# Reading a minibinder interface on a fibronectin-binding protein

A tryptophan, with an arginine as its neighbour, marks a patch of beta strands and loops on a fibronectin-binding protein from Rhodospirillales. That protein is our target, and the binder is a 72-residue minibinder built from two helices.

Target sequence: MPVATMMRRTVLGAALAMGLAGAALAQGADDLSGTYQVQGQNPGSGQGTYGADITVKMVGEVYQLTWASGDQQAVGSGLRLGDTFAVTWQDPKSKESAIAVYIIMPDGGLKGRWAPLGAESAGTEDWTRKP

Starting binder sequence: LLEELIRLIRKFQRLAREFREEKALLKLEPPGSPEAERYIKRIDELARQMAETFIKIFMTALKMMAEMARSQ

Predicted starting complex, target first:
Amino acid sequence: MPVATMMRRTVLGAALAMGLAGAALAQGADDLSGTYQVQGQNPGSGQGTYGADITVKMVGEVYQLTWASGDQQAVGSGLRLGDTFAVTWQDPKSKESAIAVYIIMPDGGLKGRWAPLGAESAGTEDWTRKP
Amino acid sequence: LLEELIRLIRKFQRLAREFREEKALLKLEPPGSPEAERYIKRIDELARQMAETFIKIFMTALKMMAEMARSQ
């Protein structure tokens, strides 16, 4: 229950930031659902790169996502606002979480940054649609 | 923090407008033309700046909310 109180205040701040960018809400009609090959870079210099597979499914007004790389897995929830796609990621076992923002590219791929909660630097993830 | 947040939001809004404008211009060019290649490079750079700016907005907003929570 204490986490819920802090989360309500956090949601307010995030809602304000996204609200100011909301003019693009009706942009793009393309559905992000599908599967993607991901090339990523961990936060911090010299922390390495990785590949991953992402699935995206539109459920009502939000997206549900899965991320997998070897034995590592994450689940995500996403909201599209025009050309941007905001995602929260969570490891279902450890409950560690990350935030991510992706820009929807003309070719249907995405380019983004992500950071674990509390981190001071962000990694990258570039998504390419799978056939 | 509020002034920084406002500046970042305005920067993001400007970048988003430029991104949309460059995408529209790209559609007017033959694929593979030198003009199309220039627009693609600009779009890629704008996307990088947009993602970086947005995550800074989010982190700044979280920092402000954490500070406000301690005042209660």

Nothing here is measured: the structures are computed, and the effect of each mutation is inferred from how favorable the predicted interface looks.

At the start, the binder's second helix lays A47, M50, A51, F54, I55 and F58 across the target's strands, while F19 and K23 reach from the first helix toward target D83. Each round is compared with the working design, meaning the best variant so far. Residues belong to the binder unless they are marked as the target's.

## Round 1: R20->K

With R20->K, this binder is predicted to grip the target about the same. The arginine, on the first helix, only grazes target D83, and lysine does likewise. Both are long and positively charged, so the target probably sees little difference. The starting sequence remains the working design.

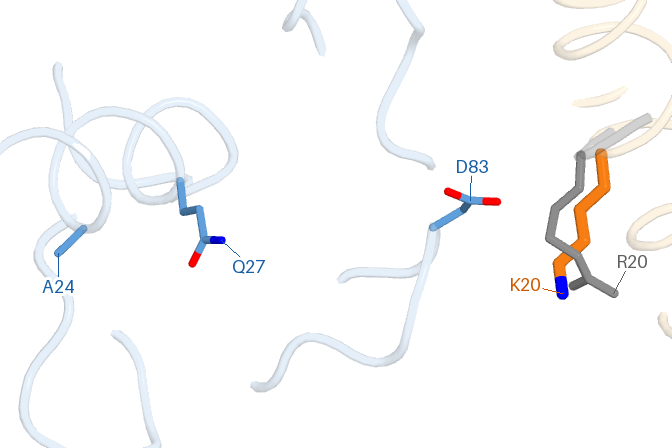
R20->K near target A24, Q27 and D83, with the old side chain in gray, the new one in orange and the target's residues in blue. In every panel, a dashed line is a polar contact in that particular model; the description keeps to bonds found in a majority of the models.

## Round 2: F54->W

The expectation is that F54->W weakens binding greatly. Phenylalanine on the second helix rests against target T84 and V101, whereas the tryptophan variant cannot be placed reliably on the target. The larger double ring may not fit, although there are no trustworthy new contacts to check that idea against. The mutation is dropped.

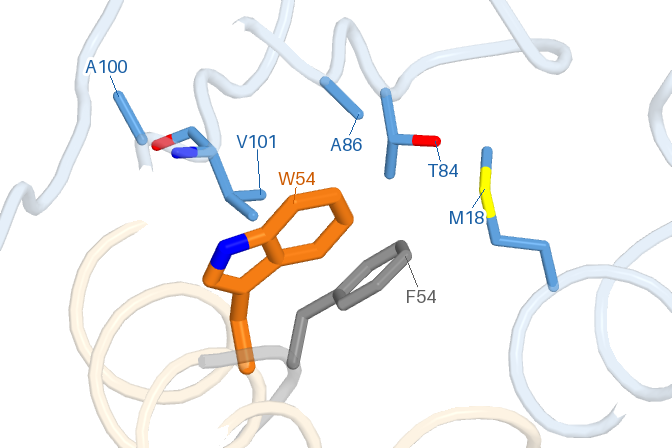
F54->W, with the variant laid onto the earlier design's pose, near target M18, T84, A86, A100 and V101.

## Round 3: Q72->F

Introduced into this binder, Q72->F is a large setback for predicted binding. Q72 is the last residue of the chain and has no lasting contact with the target, yet with phenylalanine there the complex has no dependable predicted arrangement. The contacts do not explain this result. Q72 stays.

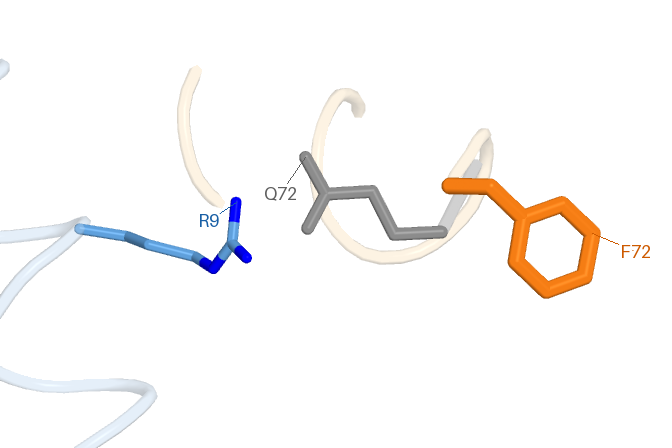
Q72->F, with the variant laid onto the earlier design's pose, near target R9.

## Round 4: R48->D

When R48->D is introduced, the modelled complex is tighter. The arginine, on the second helix, has no stable partner on the target. Aspartate lies against target K111 and forms a salt bridge, a close pairing of opposite charges, with target R113. The binder also shifts, and E52 comes to rest on target R113.

The likely lesson is electrostatic: a positive side chain near a lysine and an arginine gives way to a negative one that attracts them. R48->D enters the working design.

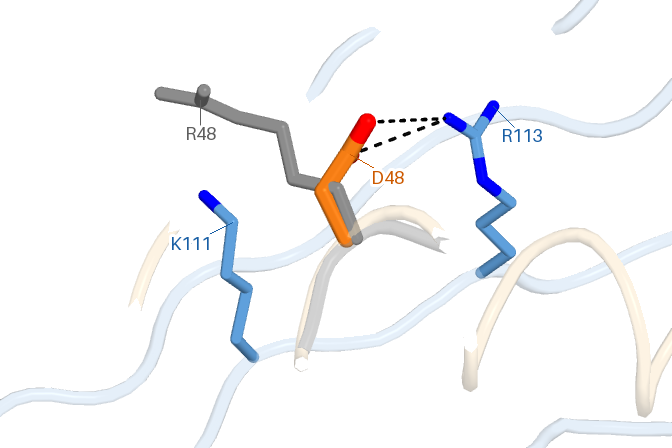
R48->D beside target K111 and R113.

## Round 5: A69->F

Should A69->F be adopted, the target is expected to be held about equally tightly. Neither side chain engages the target steadily from this spot near the end of the second helix, so the added hydrophobic surface apparently goes unused. Elsewhere, F54 loses touch with target T84 at no evident cost. A69 is retained.

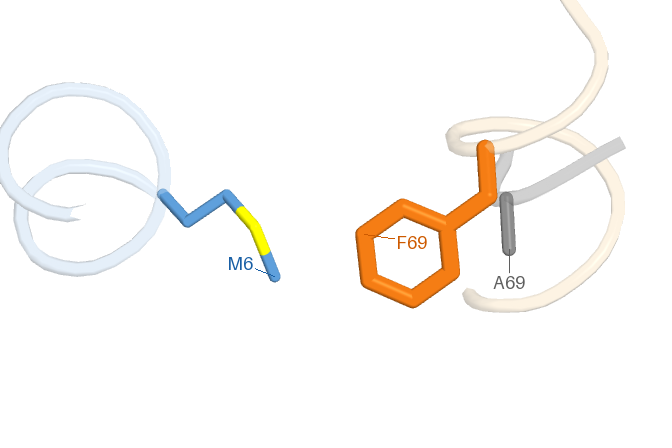
A69->F with target M6.

## Round 6: M59->S

The M59->S variant is predicted to bind less tightly than the working design. Methionine extends from the second helix to lie against target loop residues E120 and S121. Serine makes no lasting contact, and the binder changes position. A short polar side chain probably cannot span the gap to that loop, and the working design keeps M59.

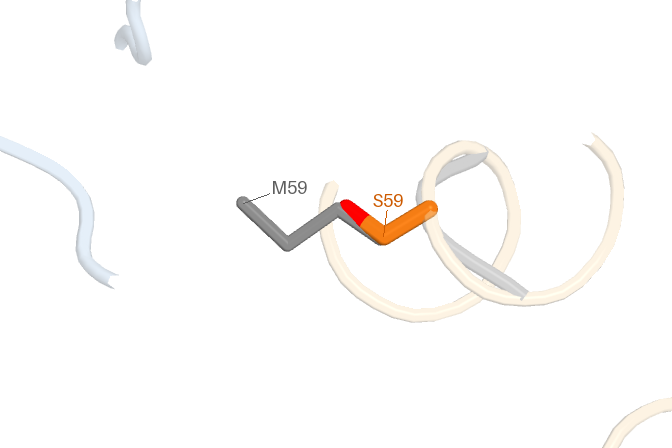
M59->S, with the old binder laid onto the new pose and no target residue close enough to be drawn.

## Round 7: R20->K

With R20->K, now tried alongside D48, the binder's computed grip is about the same. Either side chain again just brushes target D83. The binder moves and F54 parts from target T84, a reminder that contacts can change without changing the overall prediction. R20 stays.

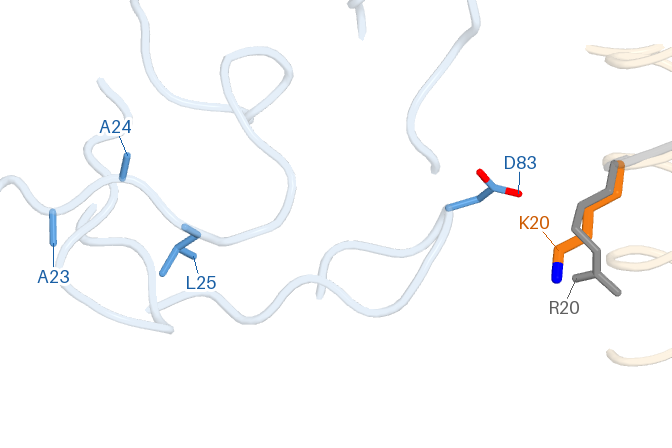
R20->K near target A23, A24, L25 and D83.

## Round 8: A47->V

The prediction is that A47->V weakens binding sharply. Alanine on the second helix nestles against target I103 and M105. Valine keeps those neighbours and adds target K111, but the binder shifts. Although I55 gains target V101, D44 loses its salt bridge to target K111 and D48 no longer leans on that lysine.

Valine branches close to the backbone, and it plausibly acts as a wedge where the helix needs to lie close to the strands. Notice that a residue can gain contacts while the interface as a whole suffers. A47 is kept.

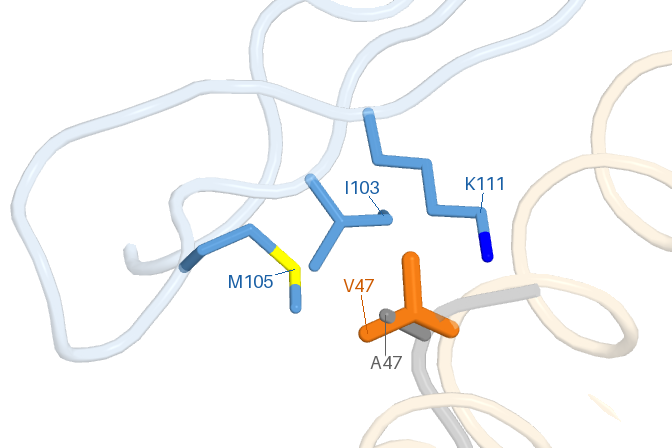
A47->V against target I103, M105 and K111.

## Round 9: K23->Y/F54->V

Introduced together, K23->Y/F54->V are a major setback for modelled binding. Beforehand, K23 forms a salt bridge with target D83 and rests on target P106, while F54 touches target L20, T84 and V101. Afterwards, no reliable placement of the binder emerges. Tyrosine lacks the charge for that salt bridge, and valine has a very different shape from phenylalanine, so either or both could be responsible. Neither is carried forward.

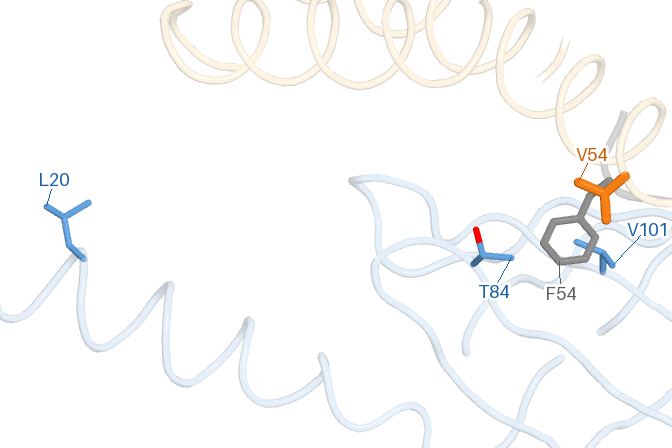
F54->V near target L20, T84 and V101.

## Round 10: I55->Y/M59->S

When I55->Y/M59->S is introduced, the predicted complex is weaker. I55 sits against target I99, R113 and A122, and tyrosine exchanges the contact with target I99 for one with target A115. Serine again gives up methionine's hold on target E120 and S121. E52 gains a salt bridge to target R113, which evidently does not make up the difference.

Because M59->S is already unfavorable alone, this round says little about tyrosine itself. Both mutations are set aside.

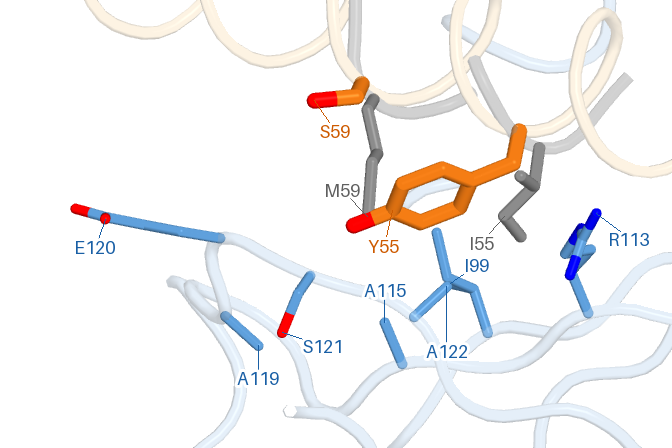
I55->Y/M59->S among target I99, R113, A115, E120, S121 and A122.

## Round 11: E52->D

Should E52->D be adopted, the target is predicted to be held more tightly. Glutamate on the second helix merely lies against target R113, whereas aspartate forms a salt bridge with it. D48 also gains a backbone hydrogen bond to that arginine, and I55 reaches target V101.

The charge is unchanged, so geometry is the probable cause: a side chain shorter by one carbon seems to put its carboxylate in a better place. E52->D joins R48->D in the working design.

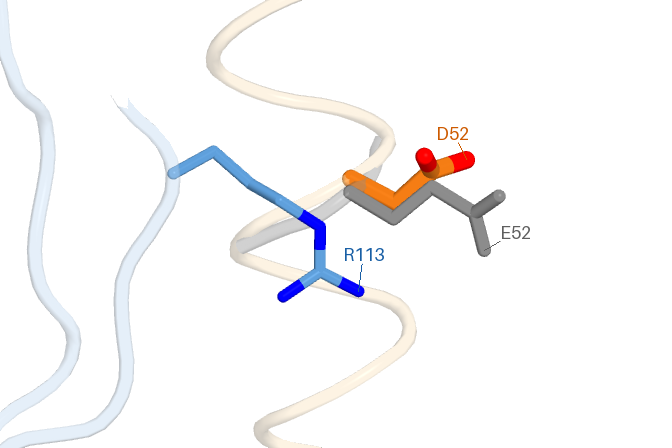
E52->D beside target R113.

## Round 12: F58->A

The F58->A variant is computed to bind more tightly than the working design. Phenylalanine on the second helix presses on target I99, which alanine hardly reaches. The gains appear elsewhere, as F12 meets target I103, A47 meets target K111, and L62 takes up contact with target I99.

One reading is that the bulky ring keeps neighbouring parts of the binder from settling onto the target. F58->A is carried forward.

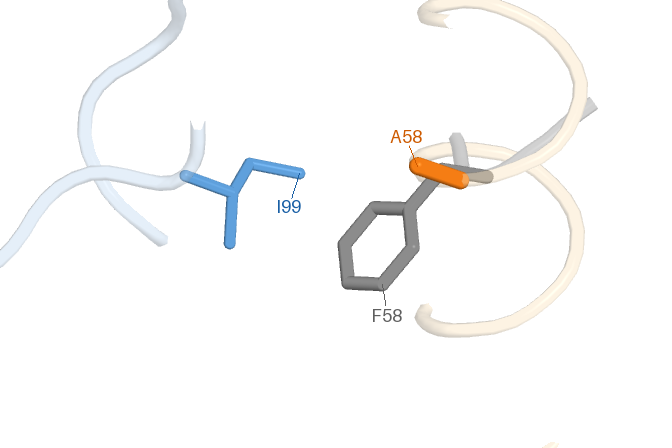
F58->A beside target I99.

## Round 13: M59->F

With M59->F, this binder is expected to grip the target worse. Phenylalanine preserves methionine's contacts with target E120 and S121 and adds target A115. However, F12 comes away from target I103, and L62 from target I99. Taken with the serine result, this suggests that the position needs both reach and flexibility, which methionine offers and a rigid ring does not. M59 stays.

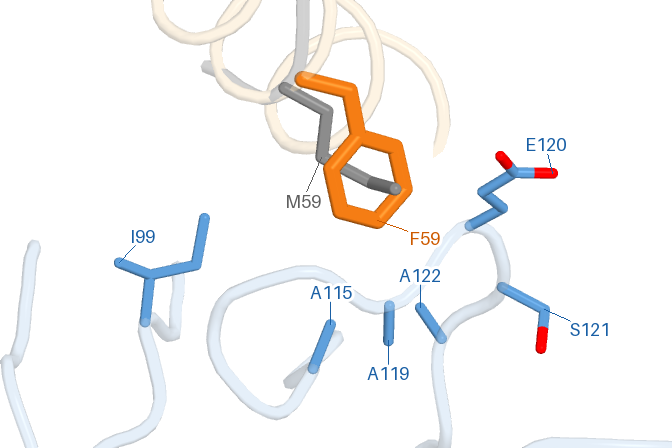
M59->F, with the old binder laid onto the new pose, near target I99, A115, E120 and S121.

## Round 14: F54->G/A58->L

The prediction is that F54->G/A58->L strengthens binding. F54 lies against target T84 and V101, while glycine only skims the latter. One helical turn along, leucine replaces alanine's faint contact with target I99 by packing against both I99 and V101. I55 gains target A100, though F12 leaves target I103, and A47 and D48 no longer rest on target K111.

Hydrophobic bulk in effect moves along the helix, and removing the ring may make room for leucine to seat itself. Neither mutation is tested alone, so the credit belongs to the pair. Both enter the working design.

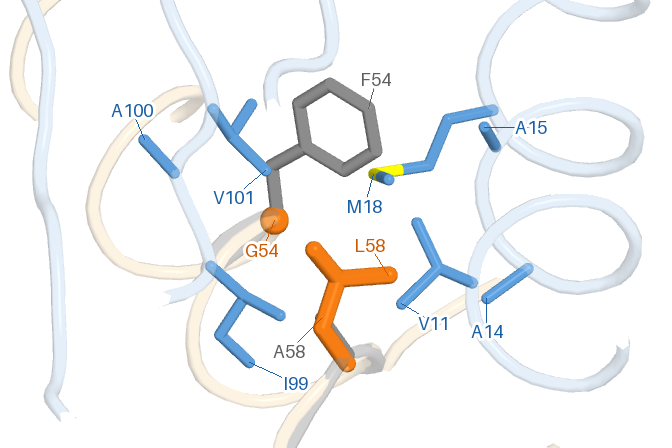
F54->G/A58->L, with the old binder laid onto the new pose, near target M18, I99, A100 and V101.

## Round 15: I9->P

Introduced into this binder, I9->P is a neutral change for predicted binding. Position 9, in the first helix, makes no steady contact with the target as either residue. Proline usually disrupts helices, so an unchanged interface prediction should not be read as reassurance about folding. I9 is retained.

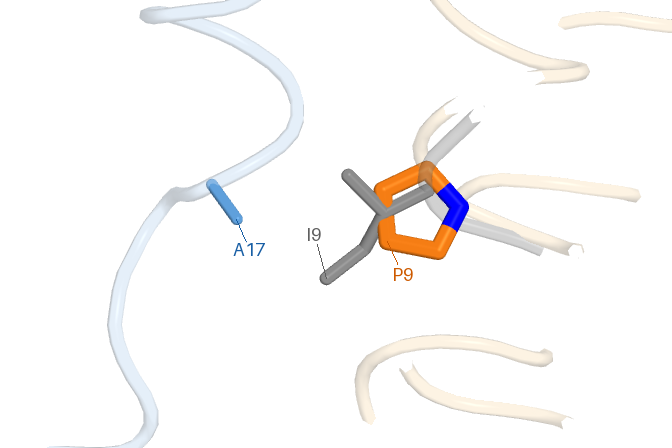
I9->P with target A17.

## Round 16: I43->M

When I43->M is introduced, the modelled complex is about as tight as before. Both side chains reach from the second helix to target P106. F19 picks up target M105 and A47 picks up target K111, while K23 slips off target P106. Either hydrophobic residue appears able to cover the proline ring, and the working design keeps I43.

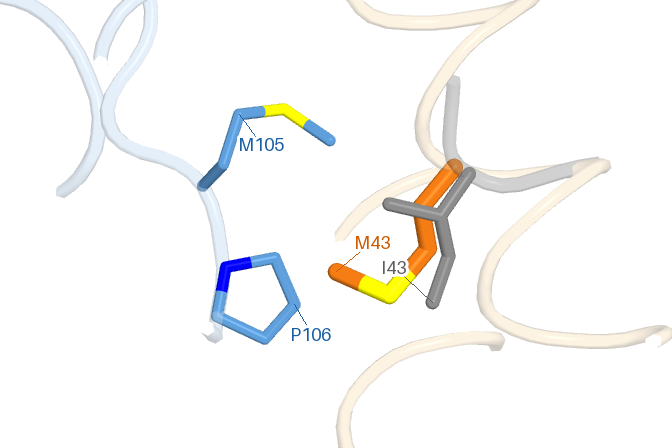
I43->M beside target M105 and P106.

## Round 17: D48->E

Should D48->E be adopted, the predicted hold on the target stays about the same. Aspartate pairs with target R113, while the longer glutamate lies against target K111 and makes its salt bridge there. F19 also gains target M105. With positive partners on offer at different distances, negative charge seems to matter more here than length. D48 stays.

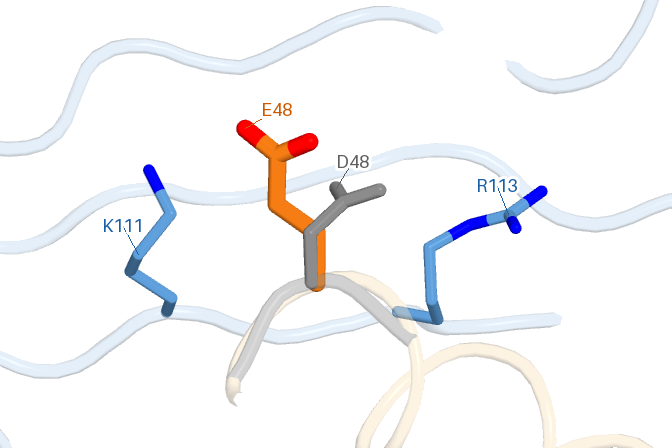
D48->E beside target K111 and R113.

## Round 18: G54->I

The G54->I variant is predicted to bind less tightly than the working design. Isoleucine makes fuller contact with target V101 than glycine does. D48 gains a salt bridge to target K111 and a backbone hydrogen bond to target R113, which A51 now touches too. Against these gains, I55 loses target A100 and W114.

A branched side chain at position 54 may keep its neighbour I55 from lying fully against the strands. G54 is kept.

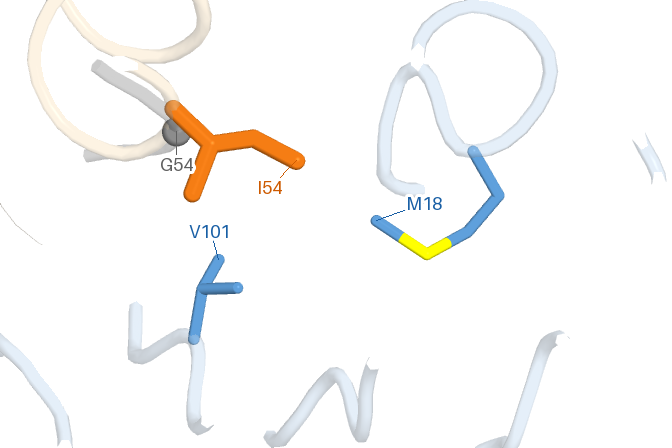
G54->I near target M18 and V101.

## The resulting design

The best design overall is the one from round 14, which differs from the start by R48->D/E52->D/F54->G/F58->L. Its predicted binding is far better than that of the starting sequence, and its interface is modelled with confidence.

Final binder sequence: LLEELIRLIRKFQRLAREFREEKALLKLEPPGSPEAERYIKRIDELADQMADTGIKILMTALKMMAEMARSQ

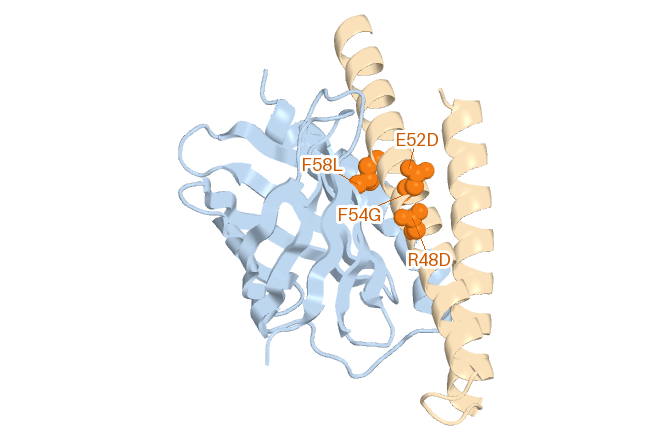
The whole final complex, with the target in pale blue, the binder in pale orange and the side chains that differ from the start as orange spheres.

## What this target wants from a binder

The predictions favor a helix that lies close along the target's strands, using small and medium hydrophobic side chains. A47 and M50 cover target I103, and A51 sits over target G112. I55 spreads across target I99, A100, R113, W114, A115 and A122, while L58 and L62 meet at target I99. Flexible M59 reaches the target loop at E120 and S121, and F19, L26 and I43 supply hydrophobic contact around target I103 and P106.

Around this core, the predictions favor complementary charges. Acidic residues at 44, 48 and 52 face target K111 and R113, with either acid serving at 48 and aspartate preferred at 52. K23 and K63 pair with target D83 and E120, respectively, although no round isolates their contributions or that of D44.

The predictions argue against arginine at 48, valine in place of alanine at 47, and serine or phenylalanine at 59. They also disfavor tryptophan or isoleucine at 54 and phenylalanine at 58, where the best combination tried is glycine at 54 with leucine at 58. Above all, they disfavor bulk that wins a local contact at the expense of its neighbours' fit.